Mutating a minibinder against the penicillin-binding protein activator LpoB

The target was LpoB, a penicillin-binding protein activator from a Latescibacteria bacterium, and the sequence used may represent a single domain.

Target sequence: MRPGGARAQEWVGPVLDKMMRKVPFWLLALGCSYYSFSGGGLPPHIRTVSVPPFEPGKVQVVVPGMEEELARAVVDTLLAGTSLKVVGGGADAVLEGKVVKVSEEPFTYTPDEMAKQWKLSITLRVRFEDVVKRRVLWEDELTVWGVYREGEGREEALEEAKRMLAEEVVGRLLGGW

The binder was a helical miniprotein of 70 residues.

Starting sequence: DLEELYERFLELAERVRSRAIRLKAAALIRQIARAQGGPSPRFDPSRISRKARRRIRRKLRAGIRELEAQ

Backbone model:
Amino acid sequence: MRPGGARAQEWVGPVLDKMMRKVPFWLLALGCSYYSFSGGGLPPHIRTVSVPPFEPGKVQVVVPGMEEELARAVVDTLLAGTSLKVVGGGADAVLEGKVVKVSEEPFTYTPDEMAKQWKLSITLRVRFEDVVKRRVLWEDELTVWGVYREGEGREEALEEAKRMLAEEVVGRLLGGW
Amino acid sequence: DLEELYERFLELAERVRSRAIRLKAAALIRQIARAQGGPSPRFDPSRISRKARRRIRRKLRAGIRELEAQ
Repeated sequence: MRPGGARAQEWVGPVLDKMMRKVPFWLLALGCSYYSFSGGGLPPHIRTVSVPPFEPGKVQVVVPGMEEELARAVVDTLLAGTSLKVVGGGADAVLEGKVVKVSEEPFTYTPDEMAKQWKLSITLRVRFEDVVKRRVLWEDELTVWGVYREGEGREEALEEAKRMLAEEVVGRLLGGW
Repeated sequence: DLEELYERFLELAERVRSRAIRLKAAALIRQIARAQGGPSPRFDPSRISRKARRRIRRKLRAGIRELEAQ
């Protein structure tokens, strides 16, 4: 009972995609309709994007390689979560970024006023430009933060912050709801 | 009523397997957190301006419709 109880139905999604050639026309029409509505966030001519190196800013805390690692996280997230292709040049759109804040500050204290937990904050200014139509589609400053304990977990908090920021950038780029 | 929409959205978003939709959901959740004054595990619509609440309500309804179609 345990190994096979509900497994057959949990992965139906991928199997249904392979079975579309056998499905009735109305299921294909539903898929087309859904696709059309969901795609309303990006102009249809944007199929490729370039992500040039992110610019460093004047930050309180210097994390070596932050700009490069953030840009890579954004590219990885684009490739994993969208149909856009990332190219080095000649793209339909450009996603530019600048790291404008990296800070660490005490968040909670022990009774003797020593930091117990730290708050890490990262702010990225992002500009998404339509190269074909020569206009900025949007520009925003995106901030994430996390908490880590004094003496441990800083690297993990940094990696999580970078992942969260990349997800927010790509989610914002998809047009949201 | 905004709390009900938020809770339903979270419930549906938790079950979604699509990476693209999960990215959109995460972005909306962070957008709402910013509108109420910062990241917080608790949703407090009283901290959100009336204009922002209308915008968020529309986005939550649209998100719920898309998530229910999954």

The site on the target comprised helical residues from Thr77 to Gly81 and from Arg163 to Leu174, strand residues including Phe107, Thr143 and Trp145, and a terminal loop ending at Trp177. All structures and outcomes were computed, and none was confirmed by experiment. A script chose the mutations and applied them to the best design so far, called the parent sequence. Mutated residues always belonged to the binder, and their contact partners to the target.

Mutant 1. Lysine 24 was changed to arginine and arginine 30 to asparagine, both in the second helix. Neither had assignable contacts, because the starting design could not be placed reliably on the target. The predicted affinity far exceeded that of the parent sequence, and the mutant replaced it. Arg24 lay against Leu174 and Trp177 and hydrogen-bonded to the backbone of Gly175, while Asn30 rested on Glu168 and hydrogen-bonded to it. These polar anchors probably fixed the helix in place, although their contributions could not be separated.

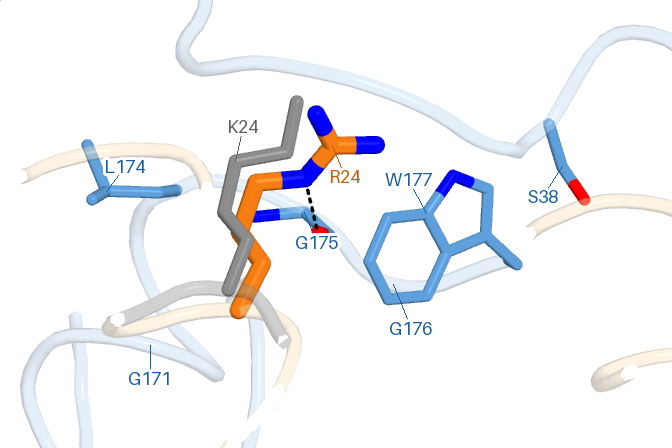
Lysine 24 to arginine near target Leu174, Gly175 and Trp177, with the old side chain gray, the new one orange and target residues blue. Only one of the repeated predictions is pictured each time, with dashes for its possible hydrogen bonds; some don't hold up in repeat predictions, and the text doesn't count them.

Mutant 2. Arginine 19 became asparagine, isoleucine 21 aspartate and leucine 23 glutamine. Arg19 had hydrogen-bonded to the Ala80 backbone and touched Gly81, Ile21 had grazed Trp177, and Leu23 had lain among Thr77, Gly81, Glu167, Val170 and Leu174. Predicted affinity went sharply down, and the parent sequence was retained. No reliable complex emerged, possibly because polar groups were costly to bury against a largely nonpolar surface.

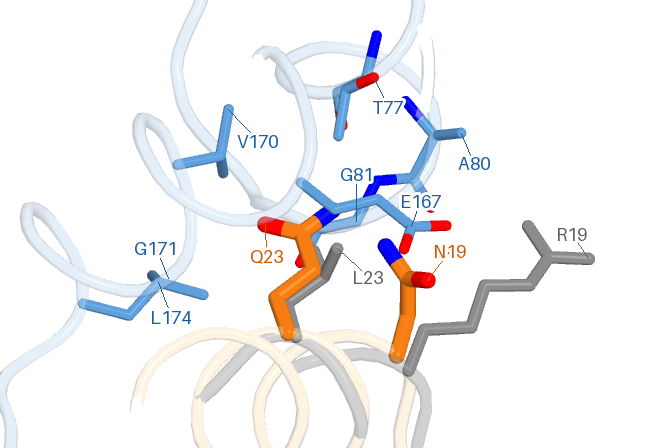
Overlay of leucine 23 to glutamine and arginine 19 to asparagine, with target Ala80, Gly81, Val170 and Leu174.

Mutant 3. Arginine 24 became phenylalanine, alanine 27 lysine and lysine 59 arginine. Arg24 had held the target's terminal loop, Ala27 had sat against Glu168 and Gly171, and Lys59 had touched Trp177. This binder was predicted to grip far less firmly than the parent sequence and was discarded. Its placement became uncertain. Phenylalanine has no side-chain hydrogen-bond donor for Gly175, and lysine was probably too long for the close approach to Gly171.

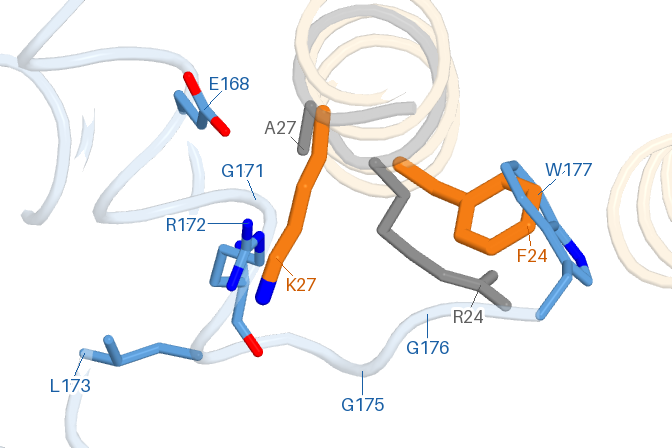
Overlay of arginine 24 to phenylalanine and alanine 27 to lysine, with target Glu168, Gly171, Gly175 and Trp177.

Mutant 4. Phenylalanine 9 became valine, alanine 20 serine and proline 39 alanine. Phe9, in the first helix, had contacted Trp177, Ala20 had brushed Gly81 and Leu174, and Pro39, in a loop, had rested on Phe107, Lys119, Trp145 and Val147. Modelled binding suffered greatly, so the parent sequence stood. Ser20 kept its light contacts, but Val9 and Ala39 had no lasting ones. The binder shifted, and its Leu67 met Trp177 in place of Ala62. Removing the rings that had faced aromatic target residues was a likely cause.

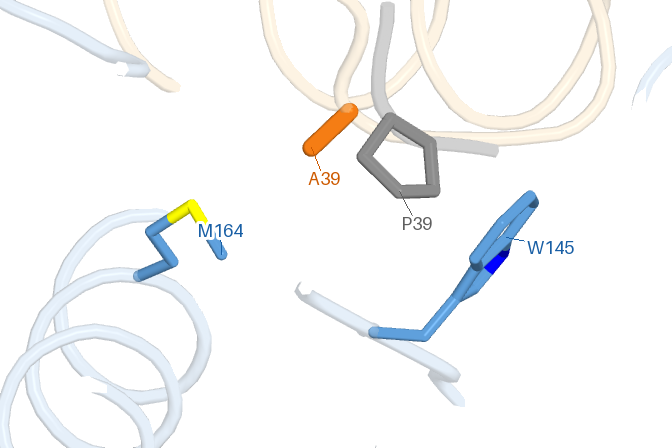
Overlay of proline 39 to alanine, with target Trp145 and Met164.

Mutant 5. Leucine 23 became methionine, alanine 27 valine and leucine 28 tyrosine. The old residues had contacted, respectively, the patch around Val170, the surface at Glu168 and Gly171, and Trp177. The predicted consequence for complex formation was a large loss, and the mutant was dropped. No dependable arrangement was found. Each new side chain was longer or bulkier, which suggested crowding along the second helix.

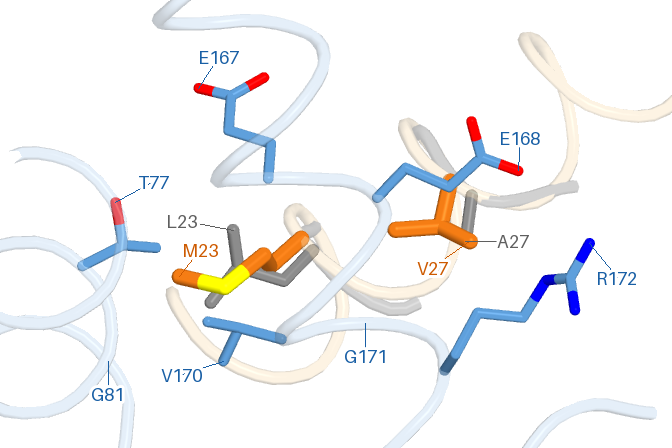
Overlay of leucine 23 to methionine and alanine 27 to valine, with target Glu167, Glu168, Val170 and Gly171.

Mutant 6. Arginine 19 became lysine, leucine 23 arginine and alanine 33 threonine. Arg19 had met Ala80 and Gly81, Leu23 had covered Val170 and Leu174, and Ala33 had just reached Trp145. Of the two sequences, the parent was by far the better predicted binder and was kept. The mutant lacked a well-defined position, perhaps because a long, charged arginine fitted poorly into the mostly nonpolar space at position 23.

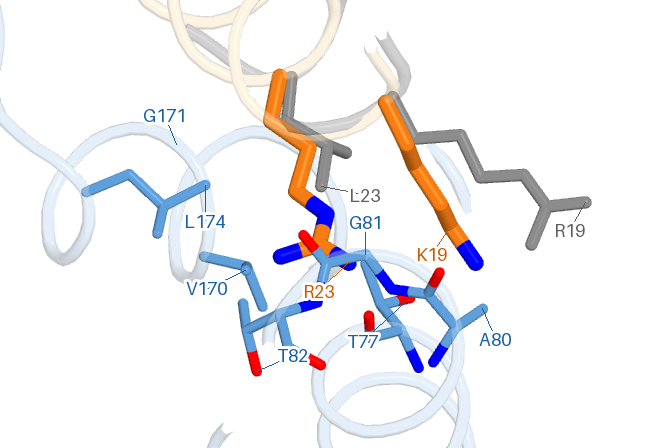
Overlay of leucine 23 to arginine and arginine 19 to lysine, with target Ala80, Gly81, Val170 and Leu174.

Mutant 7. Alanine 20 became tyrosine and glycine 63, in the third helix, isoleucine. Ala20 had lightly touched Gly81 and Leu174, and Gly63 had skimmed Trp177. The predicted affinity trailed far behind that of the parent sequence, which remained in use. The complex could not be modelled with confidence. The light contacts of these small residues may have reflected close approach, with little room for more bulk.

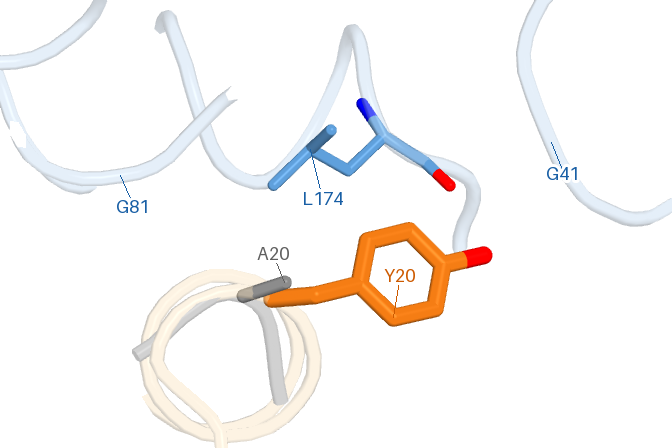
Overlay of alanine 20 to tyrosine, with target Gly41, Gly81 and Leu174.

Mutant 8. Glutamate 14 became glutamine, arginine 19 isoleucine and leucine 23 alanine. Glu14 had made no persistent contact, Arg19 had bonded to the Ala80 backbone, and Leu23 had spanned the surface from Thr77 to Leu174. Predicted affinity went sharply up, and the mutant became the parent sequence. Gln14 remained off the interface, Ile19 lay on Ala80 and Gly81, and Ala23 touched only Glu167 and Val170. The binder shifted, bringing its Ala26 against Glu167. The smaller residue at 23 plausibly let the helix seat better, with isoleucine supplying a nonpolar contact beside it.

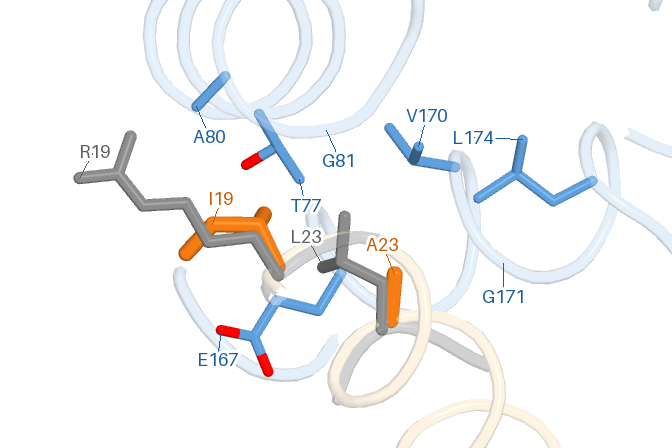
Overlay of leucine 23 to alanine and arginine 19 to isoleucine, with target Ala80, Gly81, Glu167 and Val170.

Mutant 9. Isoleucine 21, which had grazed Trp177, and arginine 42, a loop residue without steady contacts, both became leucine. The resulting binder was expected to hold the target much less firmly than the parent sequence and was set aside. The leucines engaged the target no more than their predecessors, but the binder moved. Its Pro41 reached Trp145, its Ala27 left Glu168, and its Arg34 traded the Thr143 backbone and Trp145 for a salt bridge with Asp140. The effect therefore appeared indirect.

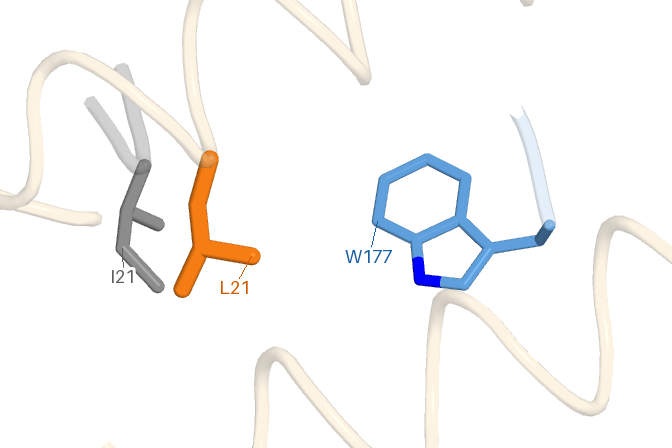
Isoleucine 21 to leucine beside target Trp177.

Mutant 10. Alanine 13, in the first helix, became serine, and valine 16, in the following loop, threonine. Neither had touched the target consistently. Predicted binding suffered heavily, and the parent sequence was unchanged. The new residues also stayed off the interface, yet binder Arg34 again left Thr143 and Trp145 for Asp140, and binder Ala27 lost Glu168. The added hydroxyl groups may have disturbed the binder's own packing.

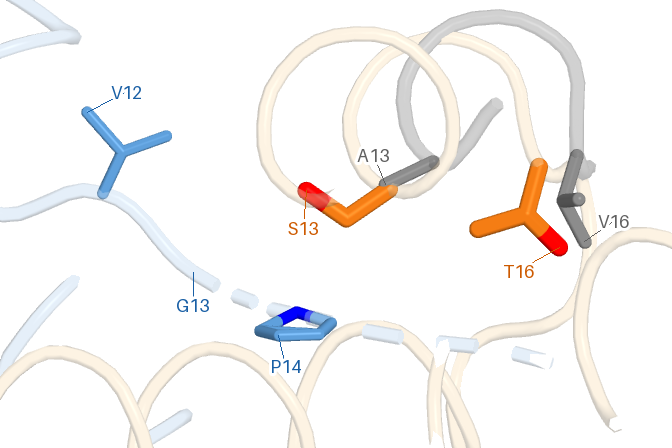
Alanine 13 to serine and valine 16 to threonine, with target Val12, Gly13 and Pro14.

Mutant 11. Isoleucine 21 and isoleucine 48 became leucine, and lysine 51 arginine. Only Ile21 had reached the target, lightly, at Trp177. The computed consequence for the complex was a large loss, and the mutant was not kept. Leu21 still grazed Trp177, but the binder shifted. Its Ala26 replaced Ala27 on Glu168, its Pro41 met Phe107, and its Arg34 made the same switch to Asp140. The contacts of these conservative replacements did not explain the movement.

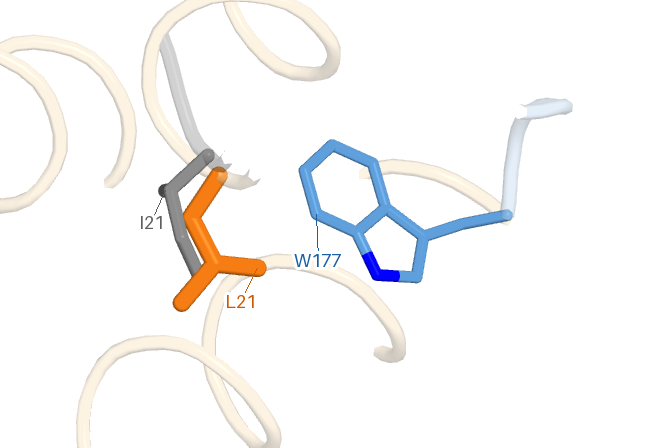
Overlay of isoleucine 21 to leucine, with target Trp177.

Mutant 12. Leucine 10 became tyrosine and serine 18 asparagine, in the first helix and the following loop, both without steady target contacts. Of the two sequences, the predictions strongly preferred the parent, which was retained. Neither new residue engaged the target. Binder Arg34 once more turned to Asp140, losing Thr143, Trp145 and its salt bridge with Glu168. The recurrence suggested that this arrangement marked a poorer fit, though its cause was unclear.

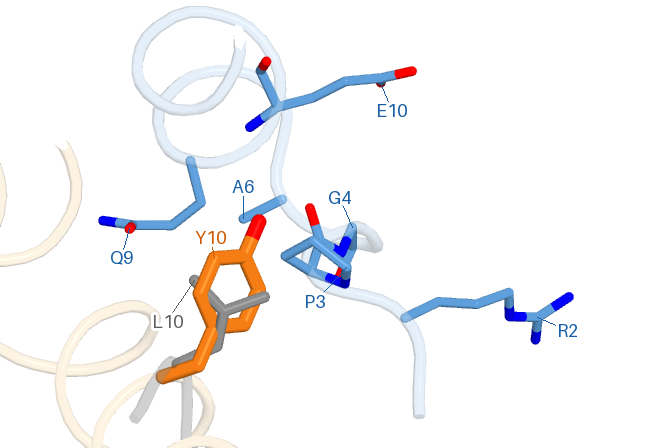
Leucine 10 to tyrosine, with target Pro3, Ala6, Gln9 and Glu10.

Mutant 13. Glutamate 7 became arginine, serine 40 proline and isoleucine 48 leucine. None had been in steady contact with the target. The predicted affinity exceeded that of the parent sequence, and the mutant was carried forward. The new residues made no lasting contacts either, and the binder shifted so that its Lys59 and Glu66 no longer packed against Trp177. Contacts did not account for the gain, although Pro40 may have stiffened the loop carrying Pro39.

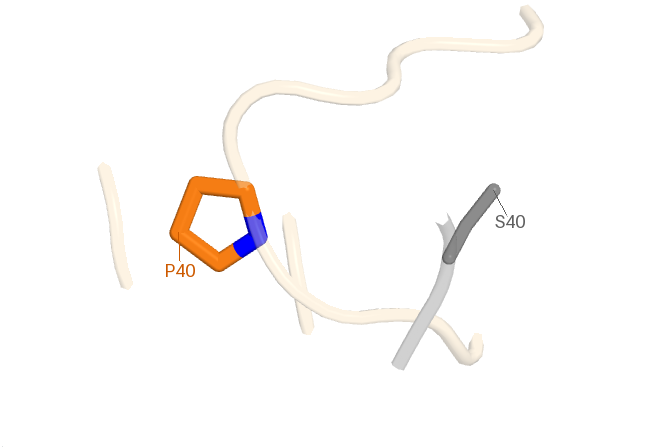
Overlay of serine 40 to proline, with no target residue near enough to be drawn.

Mutant 14. Glutamate 3 became alanine, alanine 23 leucine and arginine 24 lysine. Glu3 had been off the interface, Ala23 had touched Glu167 and Val170, and Arg24 had contacted Leu174, Gly175 and Trp177. Predicted affinity went steeply down, and the parent sequence stayed. Leu23 added Thr77 and Leu174, and binder Ala25, Lys59 and Glu66 gained Trp177. However, Lys24 lacked the hydrogen bond to Gly175, and binder Ile19 and Ala20 lost their hold around Gly81. The extra packing apparently did not compensate, and leucine may have propped the helix away.

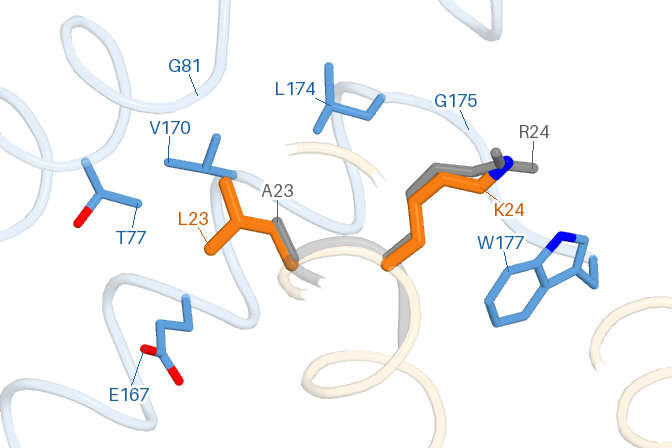
Overlay of alanine 23 to leucine and arginine 24 to lysine, with target Val170, Leu174, Gly175 and Trp177.

Mutant 15. Alanine 23 became lysine, asparagine 30 histidine and glycine 63 tryptophan. Ala23 had met Glu167 and Val170, Asn30 had hydrogen-bonded to Glu168 and the Met164 backbone, and Gly63 had skimmed Trp177. This binder was predicted to grip far more weakly than the parent sequence and was rejected. It found no settled position. Both small sites had gained bulk, and histidine may not have reproduced the amide's hydrogen-bond geometry.

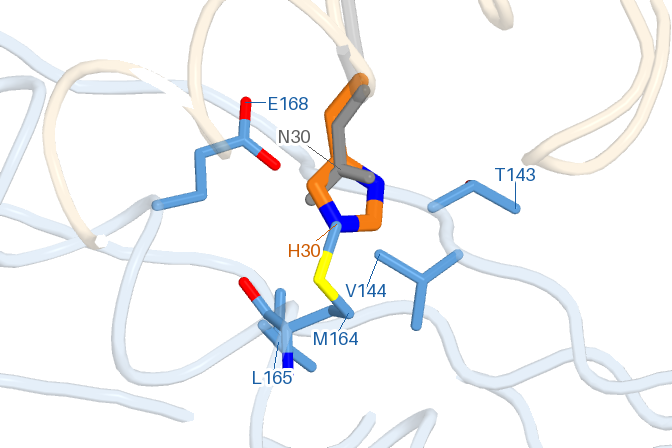
Overlay of asparagine 30 to histidine, with target Thr143, Met164 and Glu168.

Mutant 16. Arginine 24 and lysine 59 became leucine, and alanine 62 lysine. All had bordered Trp177, Lys59 only lightly, and Arg24 had also bonded to Gly175. Computed binding suffered severely, leaving the parent sequence in place. No trustworthy complex was obtained. Leu24 could not supply the hydrogen bond, and Lys62 may have crowded the tryptophan.

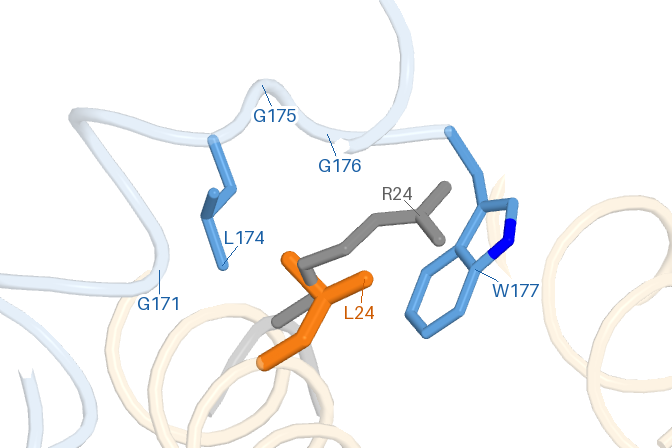
Overlay of arginine 24 to leucine, with target Leu174, Gly175 and Trp177.

Mutant 17. Arginine 24 became tryptophan and glycine 63 isoleucine. Arg24 had joined Leu174, Gly175 and Trp177, while Gly63 had lain just within reach of Trp177. The predicted result for complex formation was a large loss, and the mutant was abandoned. Its placement was unresolved. A rigid indole probably could not imitate arginine's flexible reach to the backbone, and Ile63 may have obstructed Trp177.

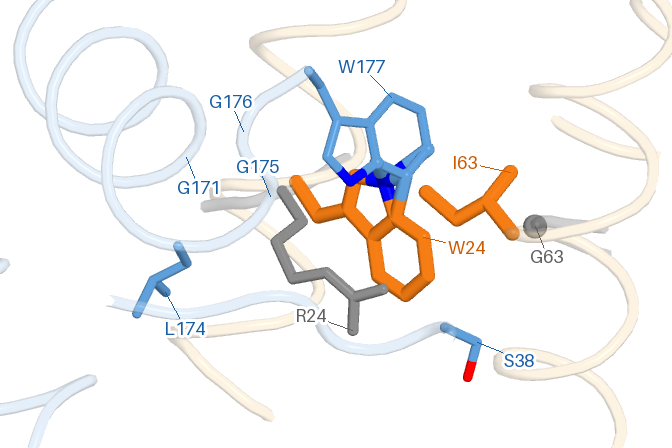
Arginine 24 to tryptophan and glycine 63 to isoleucine, with target Leu174, Gly175 and Trp177.

Mutant 18. Alanine 20 became leucine and alanine 26 lysine. Ala20 had rested on Gly81, and Ala26 on Met164 and Glu167. Of the two sequences, the parent was much the better predicted binder and was retained. The mutant could not be positioned reliably. Although lysine might have paired with Glu167, both replacements probably demanded more room than the interface allowed.

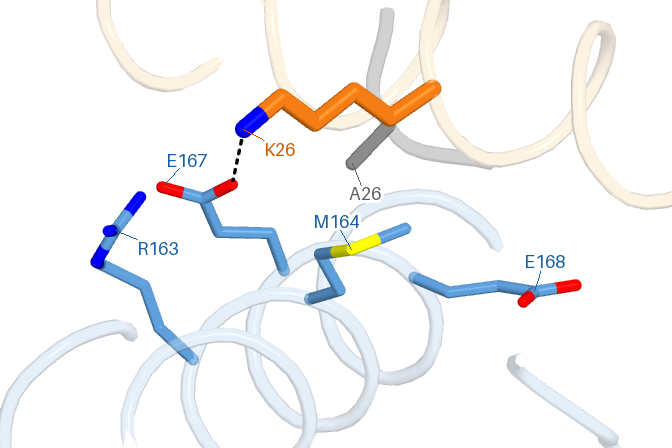
Overlay of alanine 26 to lysine, with target Arg163, Met164, Glu167 and Glu168.

The best design overall was mutant 13, which had a confidently modelled interface and far better predicted binding than the start. It carried Arg24 and Asn30 from mutant 1, Gln14, Ile19 and Ala23 from mutant 8, and its own Arg7, Pro40 and Leu48.

Final sequence: DLEELYRRFLELAQRVRSIAIRARAAALINQIARAQGGPPPRFDPSRLSRKARRRIRRKLRAGIRELEAQ

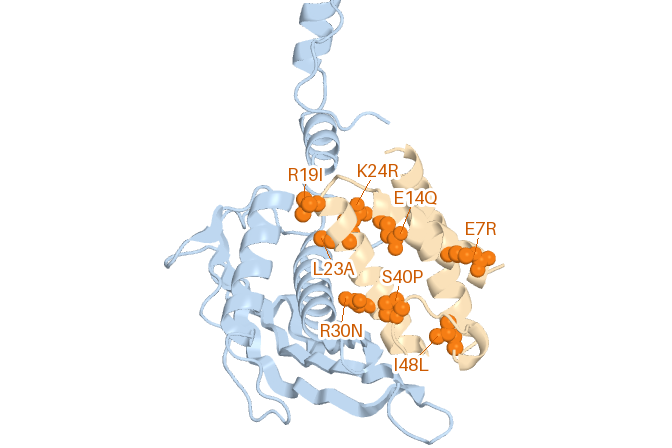
The whole final complex, with the target pale blue, the binder pale orange and side chains differing from the start as orange spheres.

Because mutations always came in groups, the preferences at single positions remained inferences. The predictions favored a second helix lying close to the target, with alanines at 20, 23, 26 and 27 facing Gly81, Val170, Met164 and Gly171, and nonpolar Ile19 on Ala80 and Gly81. They also favored well-placed hydrogen bonds, from binder Arg24 to the Gly175 backbone, Asn30 to Glu168 and the Met164 backbone, and Arg34 to the Thr143 backbone, supported by its salt bridge to Glu168. Target Trp177 was enclosed by binder Phe9, Arg24, Leu28 and Ala62, with a hydrogen bond from Glu66, while binder Pro39 covered Phe107, Trp145 and Val147.

The predictions disfavored enlarging those alanines or Gly63, replacing Arg24 even with lysine, and shrinking Phe9 and Pro39 together. They also argued against changes, however conservative or remote, that let Arg34 leave Thr143 and Trp145 for the target's Asp140.